# Editing a minibinder against a bacterial glycosyl transferase domain

The starting design is a 79-residue minibinder with three helices and a final strand, set against a glycosyl transferase family 1 domain-containing protein from a Gammaproteobacteria bacterium. Nothing here was made or assayed: all structures and outcomes are computed.

Target sequence: MKNLENILKAIAIAKKELPNIKLTVIGNMREDNKDLINNLNIESNIDYKEKLSRAELLSCLNEADIGISASLYEGFGFPLVEMISSELPVIVANKGSLPELAGNAGIIFDAERASSLAEKMIELASNHDLRNELKDQSKLRRGDFFGWDEYAIKLESLYQEIIHGNF

Starting design: SSLWEQLQALQRLLQKVQKSGNGNSELISLLQAAILSVMFRIYEEEEESMSSSSRERSRRRREERERRGEYRLLVKFDN

Co-folded model of the target and the binder:
């Protein structure tokens, strides 16, 4: 995936200033991405995981300091939602609805420039007050979605009644 | 019904609306917001089930890593 490629390149850039930076990659990593990790000499900075249980995923989210979201929809696992629910500060691509979903919880990067992402990685890592502010904004953002599930249940019922002619 | 059942029902409804060509963008946006709200509720329940001692150990580990200049980022891909 192109966005993982740029994230890996960003780690290689950021590691020059933050040698102990670590990236946990959760998902199905392709061989060309594994080759890139070796070519960039960042294998010691990458922790790769796949096929995690929900409990294992929650543990990974709670151990993280910063979340990165570069893709919008991948089925109904929605990584940005998981990150905000875990109160992570997030770095989001300027793509589609990602900035809008993150709101004040996210810092925006240019998805086409690995250096843009590296700058945000370094900024968040070296600025404790900014990380704490974004963590607080993630808590607030999570609350913005309360009540929508009740409205959605009503909307679903109404739409099903209209489709099936039950009025 | 369970939150997971509600999520599945909303996902199926969104799929039907998108495929039917009833491209009411307001309805699609409301369904997407509803799906997000149910997902946030599900994940909040998962967080609440995590023991307080487990959360405290994670916090202490994060603080220790930070003192060593170690920062852990996370990216996730759903396929």
């Amino acid at each position: 995936m192109k966005n993982l490629e740029n994230i890996l390149k960003a780690i290689a850039i950021a590691k020059k200033e933050l040698p102990n930076i670590k990236l946990t990659v959760i998902g199905n990593m392709r061989e060309d991405n594994k080759d890139l990790i070796n070519n960039l000499n960042i294998e010691s900075n990458i922790d790769y995981k796949e096929k995690l249980s929900r409990a294992e995923l929650l543990s990974c989210l709670n151990e993280a300091d910063i979340g990165i979201s570069a893709s919008l929809y991948e089925g109904f696992g929605f990584p940005l939602v998981e990150m905000i629910s875990s109160e992570l500060p997030v770095i989001v691509a300027n793509k589609g609805s990602l900035p809008e979903l993150a709101g004040n919880a996210g810092i925006i990067f240019d998805a086409e420039r690995a250096s843009s992402l590296a700058e945000k990685m370094i900024e968040l890592a070296s600025n404790h007050d900014l990380r704490n502010e974004l963590k607080d904004q993630s808590k607030l953002r999570r609350g913005d979605f309360f009540g929508w599930d009740e409205y959605a249940i009503k909307l679903e019922s109404l739409y099903q009644e209209i489709i099936h002619g039950n009025f | 019904s369970s939150l997971w059942e509600q999520l599945q029902a909303l996902q199926r409804l969104l799929q039907k609306v998108q495929k039917s060509g009833n491209g009411n963008s307001e309805l699609i946006s409301l369904l997407q917001a509803a799906i997000l709200s149910v997902m946030f509720r599900i994940y909040e329940e998962e967080e609440e089930s995590m023991s307080s001692s487990s959360r405290e150990r994670s916090r202490r580990r994060r603080e220790e890593r930070e003192r060593r200049g170690e920062y852990r980022l996370l990216v996730k891909f759903d396929n």

The binder's second helix lies along target F76, F78, V81 and F145, while its third offers arginines to target E63. Its strand slots into the target's sheet, pairing with K22 to I26 on one side and D65 to I68 on the other. Each variant is compared with the template, the best design so far.

## N22S/L31F/K76L

What do a loop serine, a helix phenylalanine and a strand leucine do together?

Prediction: The variant ranks lower. Binder K76 forms a salt bridge with target E82, which leucine cannot keep, although it reaches target M83. F31 sits more firmly against target L155, and position 22 stays off the interface. The lost charge pair is a plausible cause, but it is not isolated.

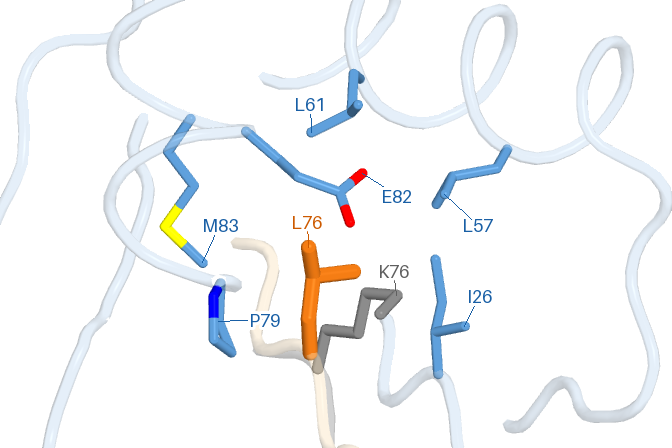
K76L beside target I26, E82 and M83, with the old side chain gray, the new one orange and target residues blue. In every panel, a dashed line is a polar contact in that particular model; some don't hold up in repeat predictions, and the text doesn't count them.

## Y43I

What if isoleucine replaces this tyrosine in the second helix?

Prediction: It outperforms the template in silico. The tyrosine touches target R54, V81, E82 and S85; isoleucine gives up R54, keeps the rest and adds F78. A compact nonpolar side chain probably fits the surface around target F78 and V81 better. Y43I is carried forward in the new template.

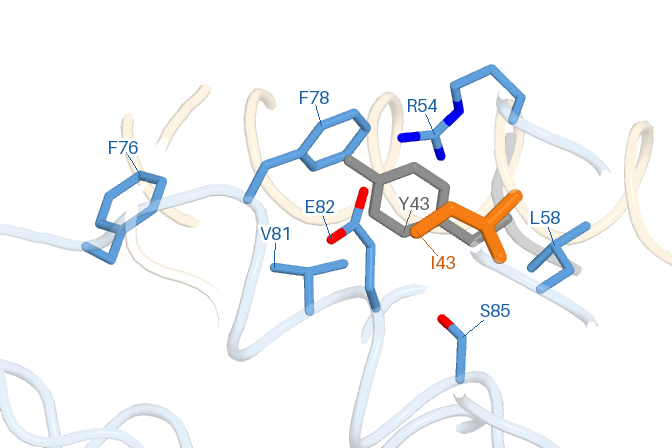
Y43I among target R54, F78, V81, E82 and S85.

## E26K/E46V/L74Y

How do two glutamate replacements fare alongside a tyrosine in the strand?

Prediction: Predicted affinity is far lower. Binder V46 cannot form the glutamate's salt bridge with target R54. Y74 keeps the backbone pairing but trades target A64 for M83, and its ring may crowd the space that leucine fills. Position 26 stays clear of the target, so suspicion falls on the other two.

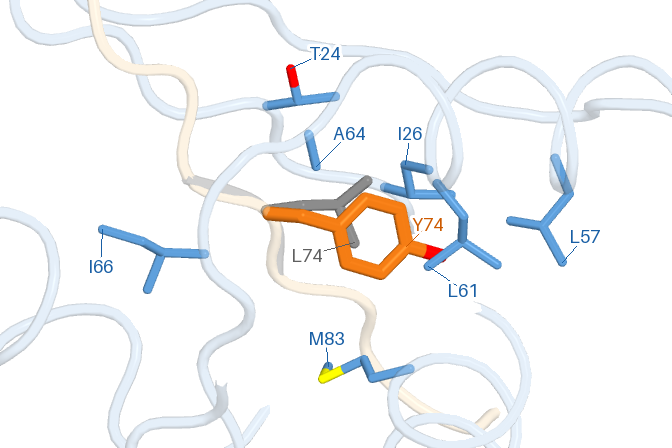
L74Y near target I26, L61, A64 and M83.

## R65K

Can lysine stand in for arginine in the third helix?

Prediction: The edit is expected to hurt. Binder R65 engages target E63 through both a salt bridge and a hydrogen bond to its backbone. Lysine only rests against E63 and pairs with target D65 instead. Arginine's broad, forked tip seems to matter beyond its charge.

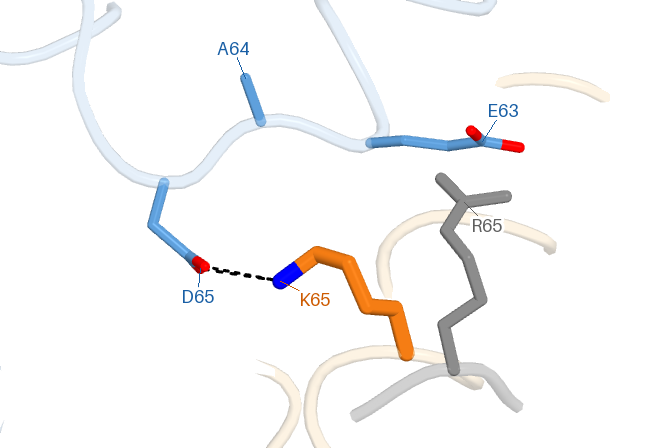
R65K near target E63 and D65, with the old binder laid onto the new pose.

## L10P/I43Y/M50R

What follows from a first-helix proline, a return to tyrosine and a loop arginine?

Prediction: The variant ranks far lower. Binder Y43 retains only target S85 from the isoleucine's neighbors, while R50 touches target L58 as methionine does. P10 newly meets target L155, but proline tends to break helices. Tyrosine already trails isoleucine at 43, and the proline may add to the cost.

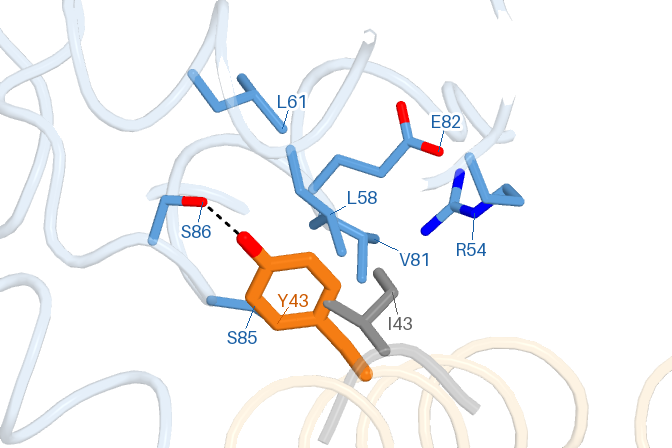
I43Y beside target V81, E82 and S85.

## Q32K

Does a positive charge at this second-helix position matter?

Prediction: The ranking is essentially unchanged. Glutamine and lysine both lie against target F76, presumably through their carbon stems, leaving the tip relatively free to vary. The template keeps Q32.

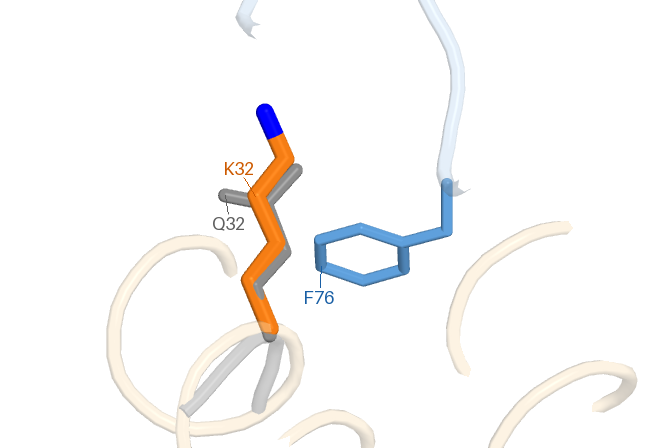
Q32K next to target F76.

## Q32K/M39Q/Y71I

What if that lysine comes with a helix glutamine and a strand isoleucine?

Prediction: Predicted affinity stays about level, and the template stands. Binder K32 still meets target F76. Q39 loses the methionine's contact with F76 but keeps target F78 and V81. I71 preserves the backbone pairing with target K22 and the contact with A125, suggesting that this position can do without an aromatic ring.

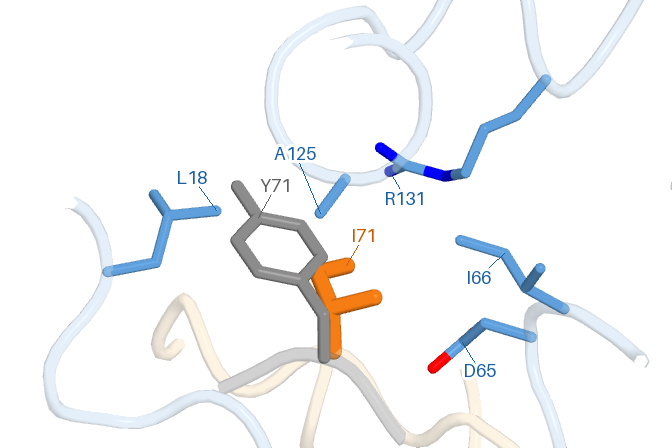
Y71I near target D65, A125 and R131.

## F40Y/E66Y/L73R

How does the binder take a tyrosine in each of two helices and an arginine in the strand?

Prediction: It underperforms badly in silico, and the complex cannot be modelled reliably. In the template, binder L73 nestles among target I21, I66, I68 and M121, a greasy pocket likely to reject a charge. F40Y adds a hydroxyl at a site lined by target V81 and F145, and E66Y removes the partner of target R131. Any of these could contribute.

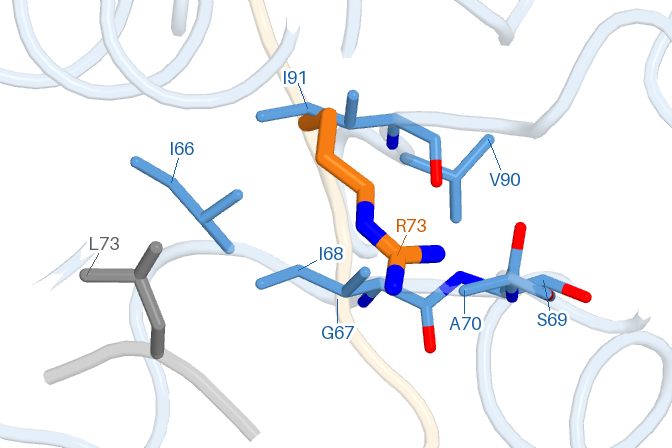
L73R near target I66 and I68, with the variant laid onto the earlier design's pose.

## V38I/R62D/E66V

What happens when a second-helix valine grows and two third-helix charges change?

Prediction: These edits are expected to hurt greatly. Binder R62 hydrogen bonds to the backbone of target N62 and lies against E63; aspartate lets go of both, perhaps repelled by E63. V66 forfeits the salt bridge with target R131. I38 gains target Y151, but the broken polar network probably outweighs that.

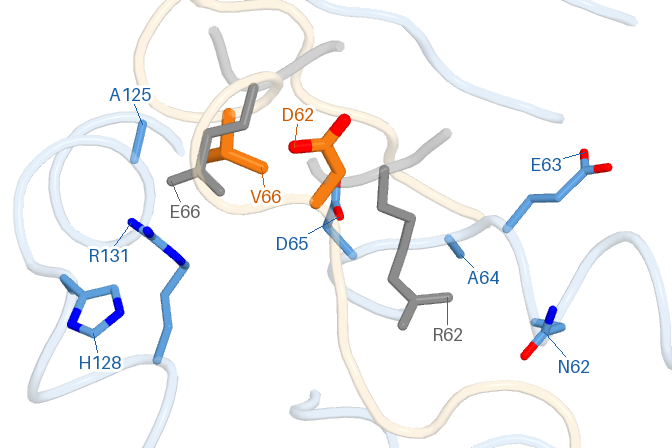
R62D and E66V facing target N62, E63 and R131.

## S1M

Does the binder's first residue make a difference?

Prediction: The variant ranks lower. Serine has no lasting contact, and methionine merely grazes target Y159. The pose shifts, with binder L7 and Q11 replacing Q32 and L36 against target F76. The local contacts do not explain why.

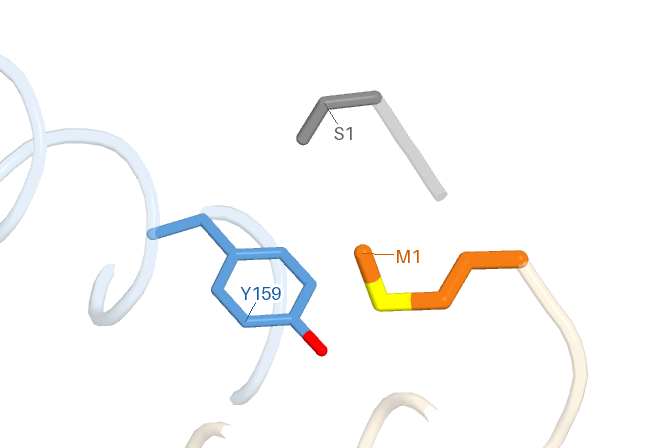
S1M near target Y159, with the old binder laid onto the new pose.

## Y71E

What does glutamate do at the start of the strand?

Prediction: Predicted affinity drops sharply. Binder Y71 pairs with the backbone of target K22 and covers A125. Glutamate does neither, ending up loosely near target L4 and I26 in a shifted pose. Since isoleucine appears tolerated, the trouble may be a charge where nonpolar cover is needed.

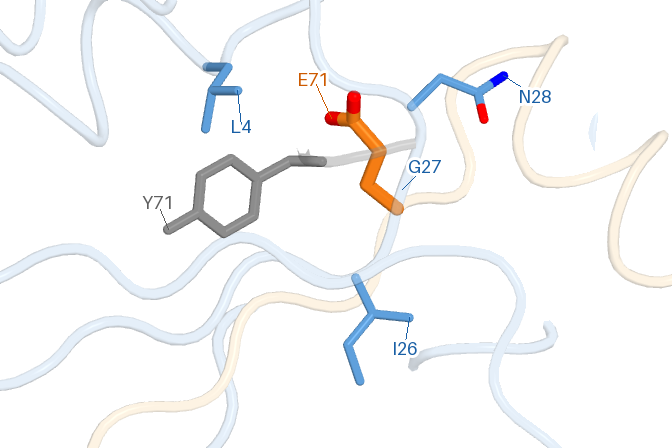
Y71E near target L4 and I26, with the old binder laid onto the new pose.

## Q32F/L36G/L73F

How do two phenylalanines fare with a glycine in the second helix?

Prediction: The combination underperforms in silico. Binder L36 reaches target F76, L101 and F145, whereas glycine hardly meets the target and may loosen the helix. F32 keeps target F76 and adds S97, and F73 retains the leucine's pocket and backbone pairing. Glycine is the likeliest cause, though it is not tested alone.

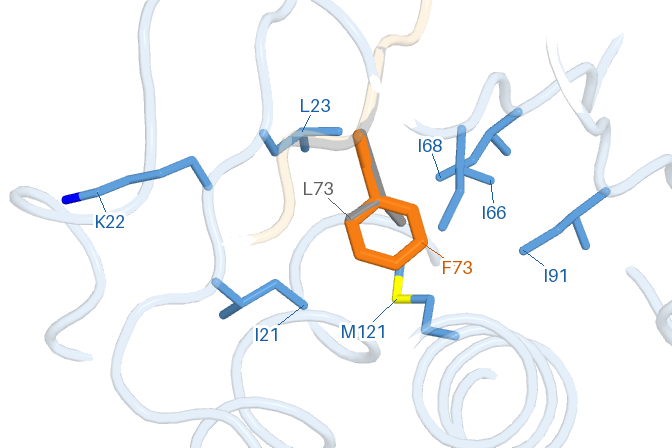
L73F among target I21, I66, I68 and M121.

## I43P/S58A/R72L

What comes of a second-helix proline, a third-helix alanine and a strand leucine?

Prediction: The variant ranks far lower. Binder P43 keeps only target E82 and may kink the helix, while A58 loses the serine's hydrogen bond to target E63. In the shifted pose, L72 pairs with target I26, where R72 pairs with D65 and I66. The strand appears to slip out of register, but no single edit can be blamed.

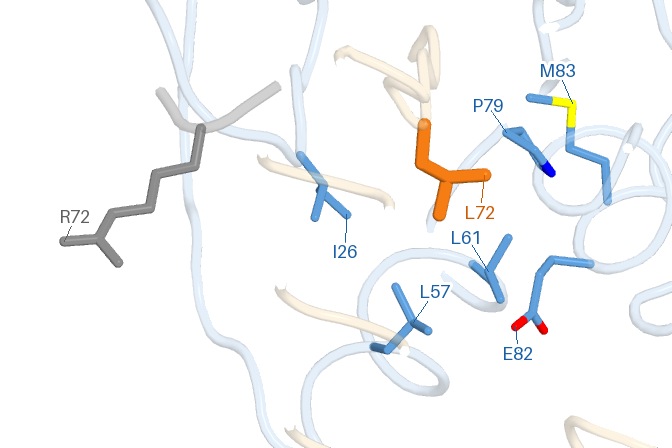
R72L near target I26, L57 and L61, with the old binder laid onto the new pose.

## Q32K/A33N/M39Y

What if lysine, asparagine and tyrosine enter the second helix together?

Prediction: Predicted affinity is higher. Binder Y39 gives up the methionine's contact with target F76, keeps F78 and V81, and adds hydrogen bonds to R54 and E82. K32 stays on target F76, while N33 leaves target Y151 and only brushes W148. A ring with a polar tip seems suited to this mixed surface, although no variant isolates it. All three edits join the template.

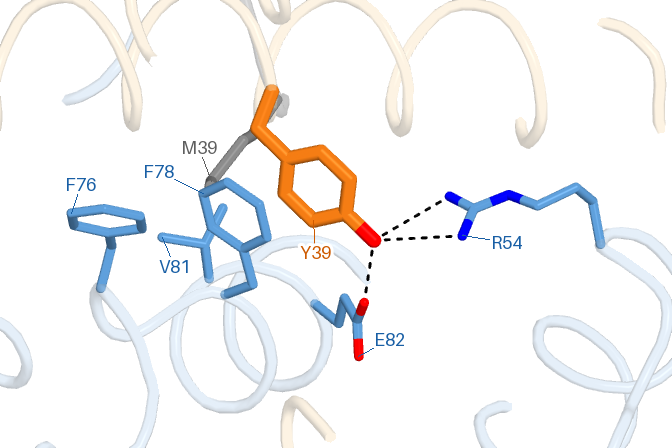
M39Y among target R54, F78, V81 and E82.

## L74R

Can arginine take this leucine's place in the middle of the strand?

Prediction: It is expected to hurt severely. Binder R74 keeps the backbone pairing and hydrogen bonds to target T24 and the backbone of C60, but loses the leucine's contact with I26. Those bonds probably cannot repay burying a long, charged side chain beside target L61 and A64.

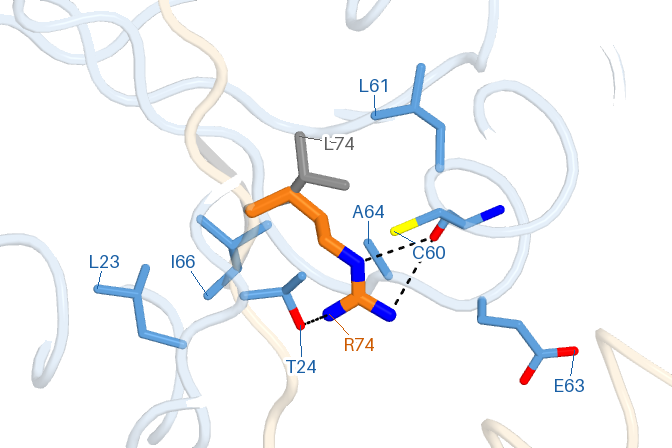
L74R among target T24, C60, L61 and A64.

## What does this target want from a binder?

The best design overall carries Q32K/A33N/M39Y/Y43I. It ranks far higher than the start, and its interface is predicted with confidence.

Final design: SSLWEQLQALQRLLQKVQKSGNGNSELISLLKNAILSVYFRIIEEEEESMSSSSRERSRRRREERERRGEYRLLVKFDN

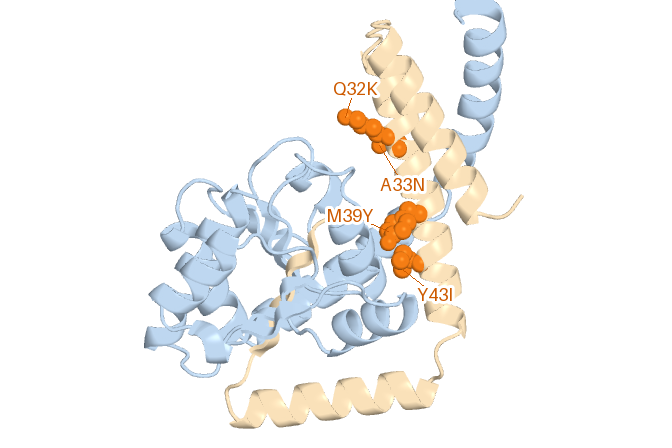
The final complex, with the target pale blue, the binder pale orange and side chains that differ from the start as orange spheres.

The predictions favor a binder strand held in register within the target's sheet. Position 71 suits tyrosine or isoleucine, and leucines at 73 and 74 fill nonpolar pockets. K76 supplies a partner for target E82.

On the binder's second helix, they favor nonpolar bulk at 36 and 40, and isoleucine over tyrosine at 43. The best design also has tyrosine at 39 reaching target R54 and E82, and glutamate at 46 pairing with R54. Position 32 accepts glutamine or lysine.

On the third helix, they favor arginine over lysine at 65 and an intact polar network, with binder S58 and R62 facing target E63 and binder E66 facing target R131.

The clearest things to avoid are glutamate at 71 and arginine at 74; methionine at 1 also ranks lower. Arginine at 73, tyrosine at 74, leucine at 72 and helix prolines or glycines are suspect too, though they appear only alongside other edits.